# Editing a minibinder against a minimal CRISPR polymerase domain

The target was a minimal CRISPR polymerase domain-containing protein from Actinomycetes.

Target sequence: MYVITENKNKLRELSQEFENLINELFNQINKNPSIKVLLHGGDSILLEMPRSEIETTVNLIRTTSRGTSFTFSGGYGKTMRDAYLALKLAKATGKNKIIPFTPETLR

Starting binder: NRPPNAWYILLMREGGASEERLQAPARRLFAELARLIEETGDREAARRVRELGRQFDALAEEAQHSDNGEDIMFEEMVVLVQLRDILEELRAQ

The predicted pose of the binder on its target:
């Protein structure tokens, strides 16, 4: 029972740390009314914004997560599906990065 | 549809537990919302929400038999965004 209780406490602490990271990220994002959080669920976040906000927002995500025990893979593009395809590439090419969907452009 | 010229960022956390499924809570959400919308008299919006619920059920069923669970989860997310759009339209009226 004590070992089981300790494992449950550690899981609760990790879940709270993730929630705190997400809350901090959203506090920064919500300062910009041009950015819309379309979905936040489970391990996933979907954002909508003008093209001009992409680089700043990607940099904000990276700097906010840099000191934490959590990393994100991400993708961005003109459609939700383009963003998803870029995310799959980010995961396949080493994770812990947020990259554009560019079907004709090499990185 | 979505705003013209909008761009999208999709993020997923790495290294955590297996991704959570949102299937069971979301199914009940579609049915309950459709019923509530119909009670306000907006039968067309209720029909649209029920159609989204059927699409979500089909994706959830496919997920039980597929090795491509992440792709199906993305399609489920698209359905949820469409629901969100309907609710935003209704709230704005």
């Amino acid at each position: 029972m004590y070992v089981i209780t300790e494992n449950k406490n550690k899981l609760r602490e990790l879940s709270q740390e993730f929630e705190n990271l997400i809350n901090e990220l959203f506090n920064q994002i919500n300062k910009n009314p041009s950015i819309k959080v379309l979905l936040h669920g489970g391990d996933s976040i979907l954002l909508e914004m003008p093209r001009s906000e992409i680089e700043t927002t990607v940099n904000l995500i990276r700097t906010t997560s840099r000191g934490t025990s959590f990393t994100f893979s991400g993708g961005y593009g003109k459609t939700m599906r383009d963003a998803y395809l870029a995310l799959k590439l980010a995961k396949a090419t080493g994770k812990n990065k947020i990259i554009p969907f560019t079907p004709e452009t090499l990185r | 549809n979505r705003p013209p010229n909008a761009w999208y960022i999709l993020l997923m956390r790495e290294g955590g537990a297996s991704e959570e499924r949102l299937q069971a809570p979301a199914r009940r959400l579609f049915a309950e919302l459709a019923r509530l919308i119909e009670e306000t008299g907006d039968r067309e919006a209720a029909r649209r929400v029920r159609e989204l619920g059927r699409q979500f059920d089909a994706l959830a069923e496919e997920a039980q038999h597929s090795d491509n669970g992440e792709d199906i989860m993305f399609e489920e997310m698209v359905v949820l965004v469409q629901l969100r759009d309907i609710l935003e339209e209704l709230r704005a009226q």

All structures and changes in binding were predicted by computer, not measured in the lab.

## Round 1: Arg13→Tyr and Pro25→Trp

Binder Arg13, on the strand, lay against target Phe18, Phe70 and Phe72 and salt-bridged Asp43. Binder Pro25, in helix 1, had no lasting contact. Predicted binding was much stronger, and this design became the running best.

Tyr13 lost the salt bridge but kept the phenylalanines, which plausibly suit an aromatic ring. Trp25 reached target Leu39, His40 and Gly41, hydrogen-bonding to the His40 backbone. Either edit, or both, could explain the gain.

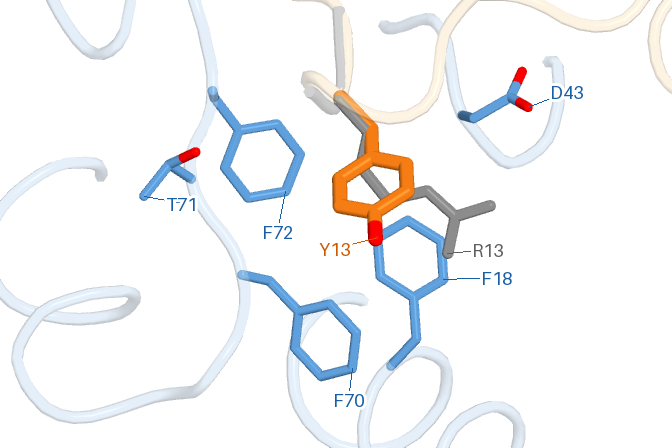
Arg13→Tyr (old side chain gray, new orange) with target Phe18, Asp43, Phe70 and Phe72 (blue). Here and below, any dashes link polar atoms that lie close in one sampled model; the description keeps to bonds found in a majority of the models.

## Round 2: Ala6→Gln and Met12→Glu

Binder loop residue Ala6 touched target Glu48, while Met12, on the strand, rested against target Leu87 and paired its backbone with Ser73. Together the edits were predicted to weaken binding greatly.

Gln6 added target Pro50 and Glu12 salt-bridged target Lys91, but binder Tyr13 and Glu14 lost packing. This round alone could not apportion blame.

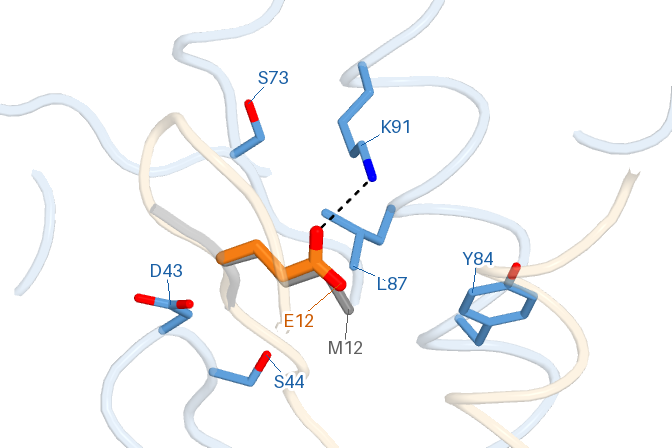
Met12→Glu with target Ser73, Leu87 and Lys91.

## Round 3: Met12→Glu

This time only the methionine against target Leu87 changed. The design came out far behind in the prediction, so this edit sufficed for a large loss.

Glu12 again bridged to target Lys91, while binder Glu14 lost contact with target Thr71 and Phe72. The salt bridge probably could not repay the cost of putting a charge against leucine.

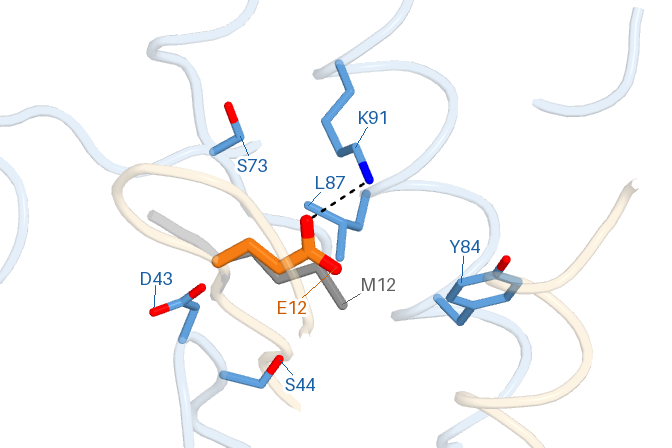
Met12→Glu beside target Leu87 and Lys91.

## Round 4: Met73→Phe

Binder Met73, in helix 3, had no consistent target partner. The edit was predicted to impair binding. Phe73 reached target Ser44, but a rigid ring may have fitted less easily than flexible methionine.

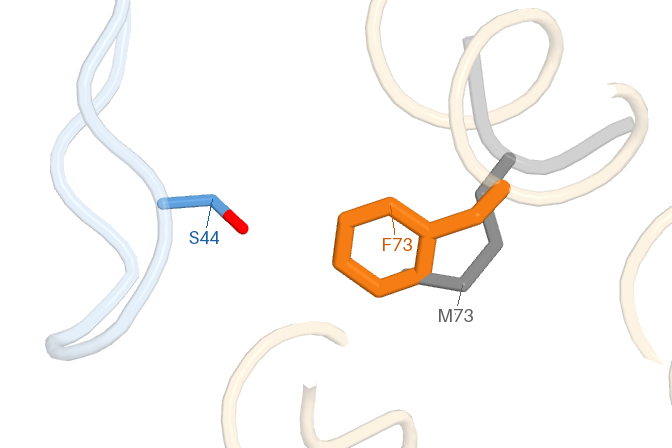
Met73→Phe with target Ser44.

## Round 5: Met12→Glu and Glu14→Asp

Binder Met12 touched target Leu87, and loop residue Glu14 contacted target Thr71, Phe72, Ser73, Lys95 and Asn96. Predicted binding was far weaker.

Both new carboxylates paired with target Lys91, which lost its bridge to binder Glu70, suggesting competition among the acids. Since Met12→Glu was damaging alone, the effect of Asp14 remained unclear.

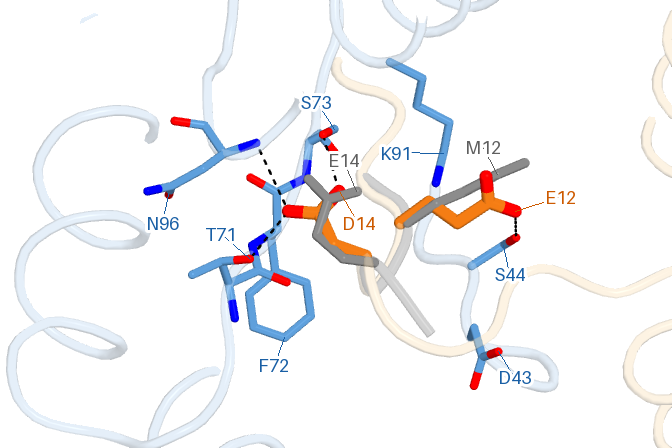
Met12→Glu and Glu14→Asp with target Thr71, Ser73 and Lys91.

## Round 6: Pro3→Lys and Met12→Asn

Pro3, in the binder's opening loop, touched target Glu48, and Met12 met target Leu87. The pair was predicted to destabilize the complex severely.

Lys3 found no regular partner, while Asn12 hydrogen-bonded to target Ser44 and Lys91. Losing hydrophobic character at position 12 was a plausible cause, though neither edit was tested alone.

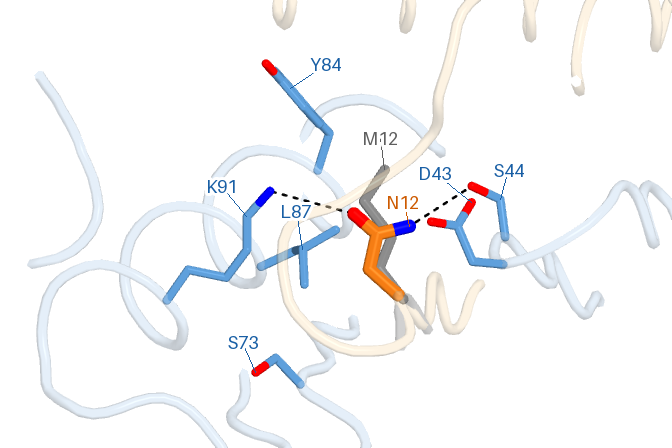
Met12→Asn with target Ser44, Leu87 and Lys91.

## Round 7: Leu22→Arg

Binder Leu22, in helix 1, only grazed target Leu39 and Gly41. Arginine was predicted to weaken binding sharply.

It contacted target Gly42 and salt-bridged Asp43, but binder Glu14 lost contacts along target Thr71 to Ser73. The new pairing may have disturbed the end of the binder's strand.

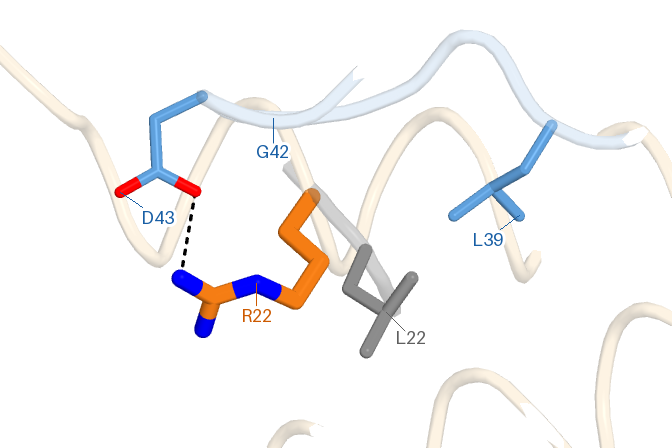
Leu22→Arg with target Leu39, Gly42 and Asp43.

## Round 8: Glu14→Asp

Binder Glu14 lay along target Thr71 to Ser73 and reached Lys95 and Asn96. Shortening it was predicted to improve binding, and Asp14 joined Tyr13 and Trp25 in the running best.

Asp14 added hydrogen bonds to target Thr71 and the Phe72 backbone. With the charge unchanged, the shorter side chain probably positioned its carboxylate better.

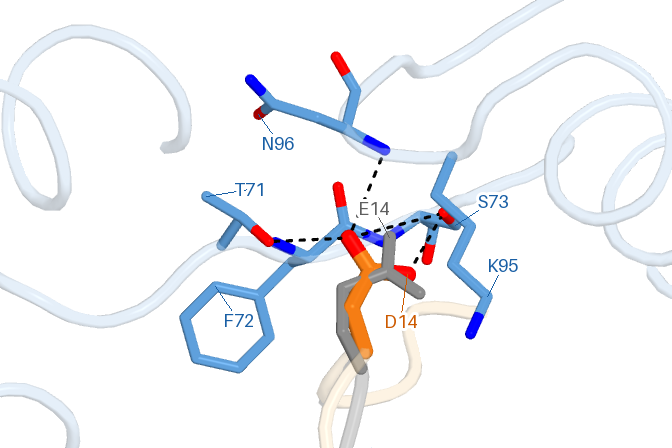
Glu14→Asp with target Thr71, Phe72, Ser73 and Asn96.

## Round 9: Leu22→Arg

In the new running best, binder Leu22 sat against target Leu39. The edit came out behind in the prediction. Arg22 held no stable target contact, so giving up the leucine's hydrophobic packing was a likely cost.

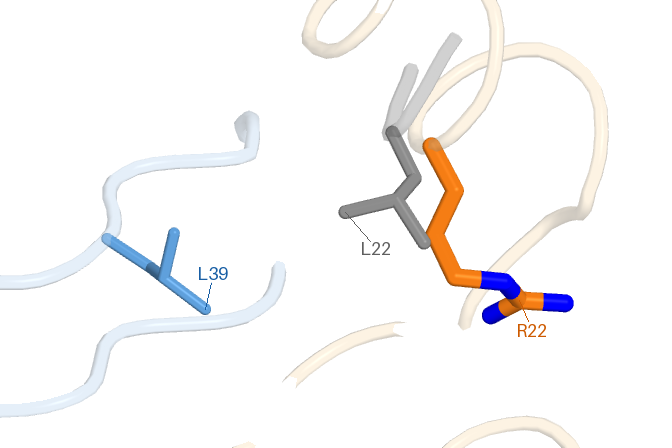
Leu22→Arg with target Leu39.

## Round 10: Ile9→Phe

Ile9, on the binder's strand, nestled among target Met49, Ile54, Thr57 and Tyr76. Predicted binding was essentially unchanged, and Ile9 stayed.

Phe9 gained target Val58, Ile61 and Ile98, but both it and binder Trp7 lost target Ile54. This largely hydrophobic pocket apparently accepted either packing arrangement.

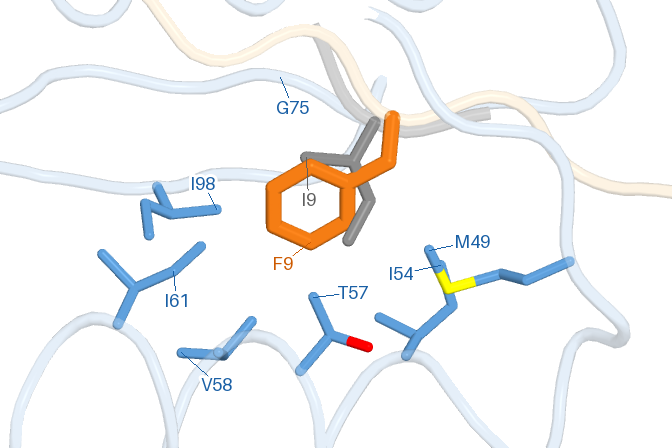
Ile9→Phe with target Ile54, Val58, Ile61 and Ile98.

## Round 11: Met73→Phe

Binder Met73, still without a regular target partner, was replaced with Asp14 now present. The edit was predicted to impair binding heavily.

Phe73 leaned on target Tyr84, while binder Asp71 stopped packing there and binder Leu22 left target Leu39. The ring may have displaced useful helix contacts.

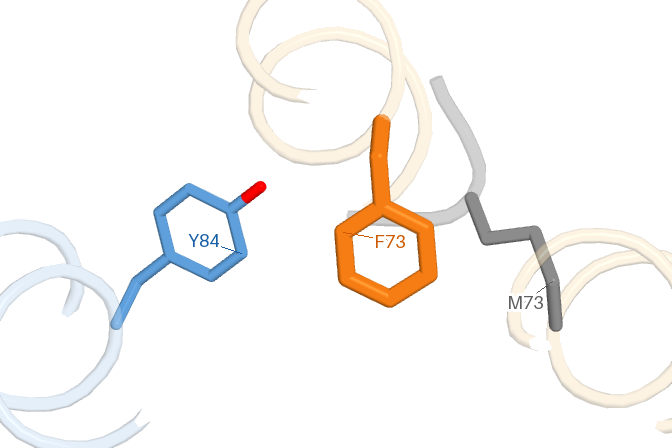
Met73→Phe with target Tyr84.

## Round 12: Met12→Glu and Met73→Phe

Of these binder methionines, only Met12 consistently touched the target, at Leu87 and Ser73. The combination came out far behind in the prediction.

Glu12 bonded to target Ser44 and Lys91, and Phe73 made no lasting contact. Each edit had been unfavorable alone, and both may have contributed.

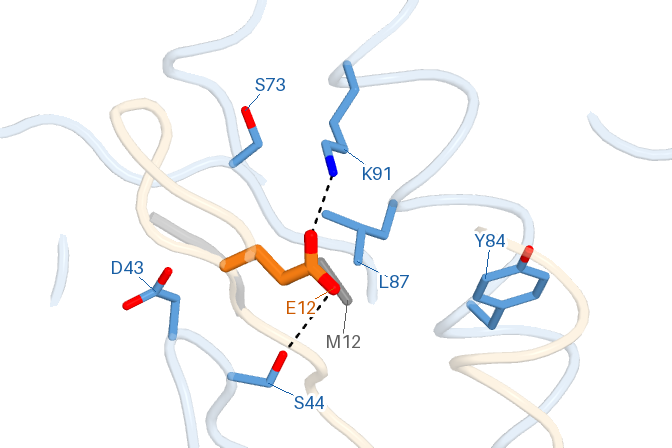
Met12→Glu with target Ser44, Leu87 and Lys91.

## Round 13: Met12→Tyr

An aromatic side chain replaced the binder methionine beside target Leu87. Predicted binding was much weaker.

Tyr12 kept that contact and added target Ser44, but binder Leu11 lost target Phe72 and binder Leu22 lost target Leu39. The site seemed to prefer a slim, nonpolar chain to a bulky or polar one.

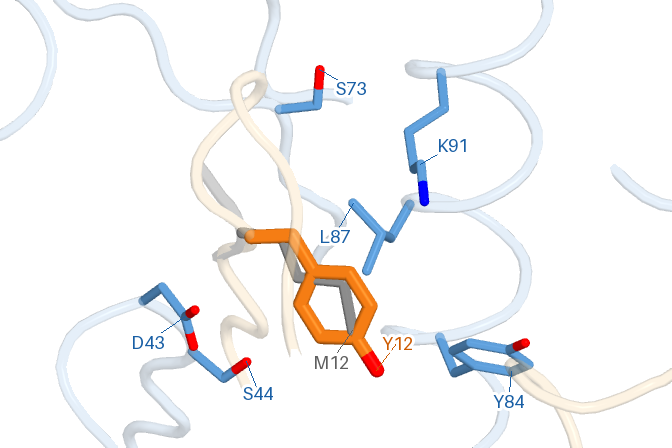
Met12→Tyr with target Ser44 and Leu87.

## Round 14: Ala6→Gly and Leu10→Phe

Binder Ala6 touched target Glu48, and strand residue Leu10 fitted among target Leu46, Tyr84 and Leu87. The edits were predicted to destabilize the complex.

Gly6 only brushed the target, Phe10 added target Ala83, and binder Tyr8 lost its hydrogen bond to target Glu48. A looser loop or a crowded pocket could have been responsible.

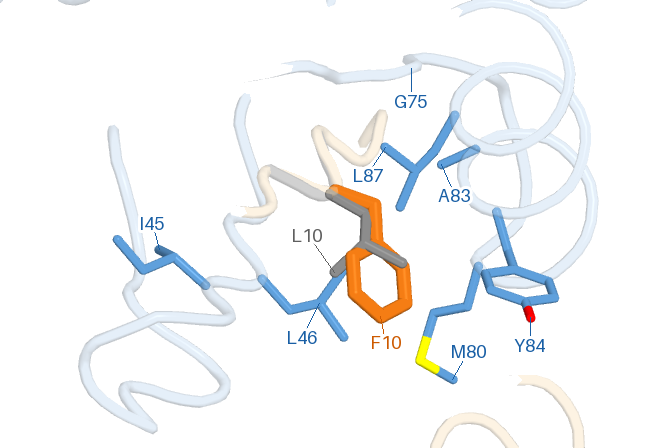
Leu10→Phe with target Leu46, Ala83, Tyr84 and Leu87.

## Round 15: Met12→Glu and Leu22→Arg

Binder Met12 and Leu22 rested on target Leu87 and Leu39, respectively. Charging both positions was predicted to weaken binding greatly.

Glu12 bridged to target Lys91 and pressed against Asp43, while Arg22 scarcely reached target Ser44. Binder Ser18 and Arg21 lost their bonds to target Asp43. Both edits probably contributed, as each was unfavorable alone.

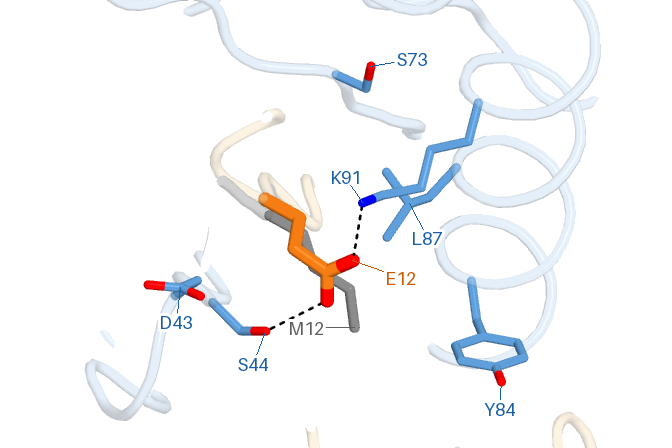
Met12→Glu with target Asp43, Leu87 and Lys91.

## Round 16: Arg84→Lys

Binder Arg84, in helix 3, touched target Leu38 and the like-charged Lys36, and hydrogen-bonded to the Val37 backbone. The prediction came out about level, so Arg84 remained.

Lys84 kept only the hydrogen bond. Reduced repulsion may have offset the lost packing.

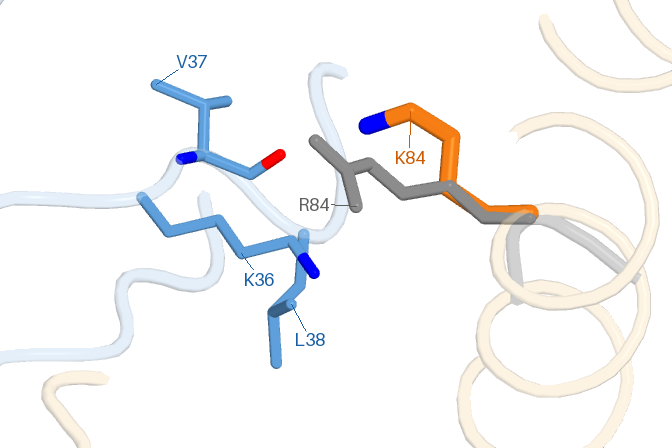
Arg84→Lys with target Lys36, Val37 and Leu38.

## Round 17: Leu11→Tyr

Leu11, on the binder's strand, was surrounded by target Ile45, Ile61, Phe72 and Ile98. Predicted binding stayed about the same, and the edit was not kept.

Tyr11 traded packing against target Ile45 and Ile98 for Leu25 and Ser73, and hydrogen-bonded to Ser65. That polar partner may explain why a hydroxyl was tolerated here.

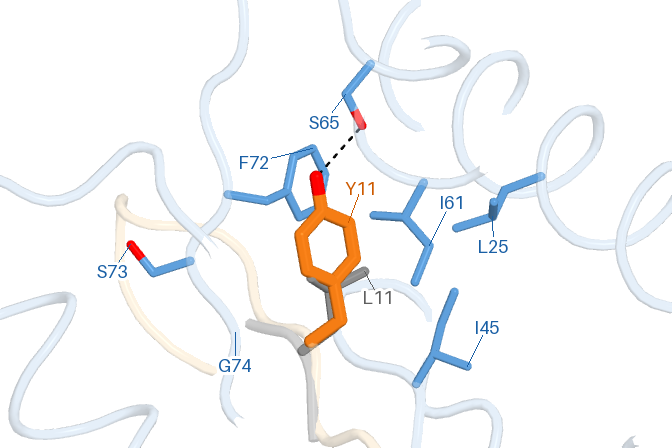
Leu11→Tyr with target Leu25, Ile61, Ser65 and Phe72.

## Round 18: Ala6→Gln and Met12→Glu

With Asp14 in place, these edits again changed the binder residues touching target Glu48 and Leu87. They were predicted to impair binding severely.

Gln6 added target Pro50, and Glu12 bonded to target Ser44 and Lys91. Given round 3, losing the methionine was the likelier cause.

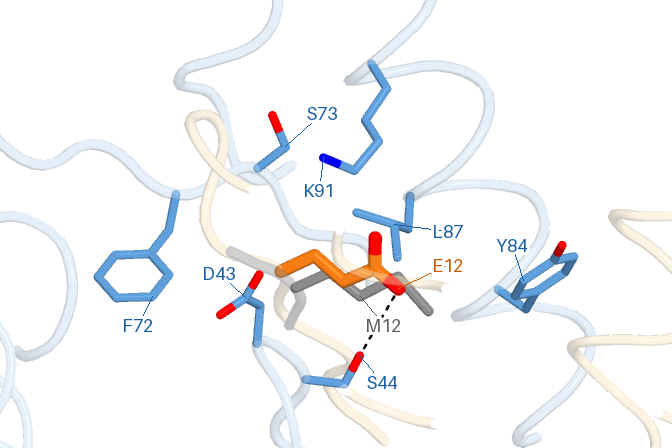
Met12→Glu near target Ser44, Leu87 and Lys91.

## What this target wants from a binder

The overall best design carried Arg13→Tyr, Glu14→Asp and Pro25→Trp. Its interface was confidently modelled, and its predicted binding was far stronger than the starting binder's.

Final binder: NRPPNAWYILLMYDGGASEERLQAWARRLFAELARLIEETGDREAARRVRELGRQFDALAEEAQHSDNGEDIMFEEMVVLVQLRDILEELRAQ

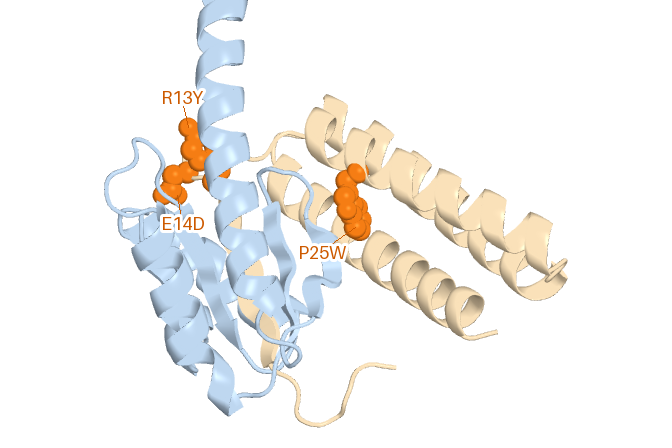
The final complex, with the target pale blue, the binder pale orange and the changed side chains as orange spheres.

The predictions favored a binder strand, residues 7 to 13, whose backbone paired with target strands on both sides and whose side chains were hydrophobic or aromatic. Positions 9 and 11 tolerated larger rings without benefit. Position 12, against target Leu87, did best as methionine. Just past the strand, aspartate suited target Thr71 to Ser73 better than glutamate did.

Binder Tyr13 and Trp25 were favored as a pair, one among the target's phenylalanines and the other over its Leu39 and His40, with binder Leu22 alongside. Helix 3 completed the modelled interface: Phe74, Met77, Leu80 and Val81 supplied hydrophobic packing, while Glu70, Asp71 and Glu75 paired with target Lys91, Lys88 and Arg81, respectively. These helix 3 positions were never varied.

The predictions argued against polar or bulky replacements for binder Met12, arginine at 22, phenylalanine at 73, and Gly6 combined with Phe10. They did not reward a new salt bridge when it came at the price of a hydrophobic side chain and neighboring contacts.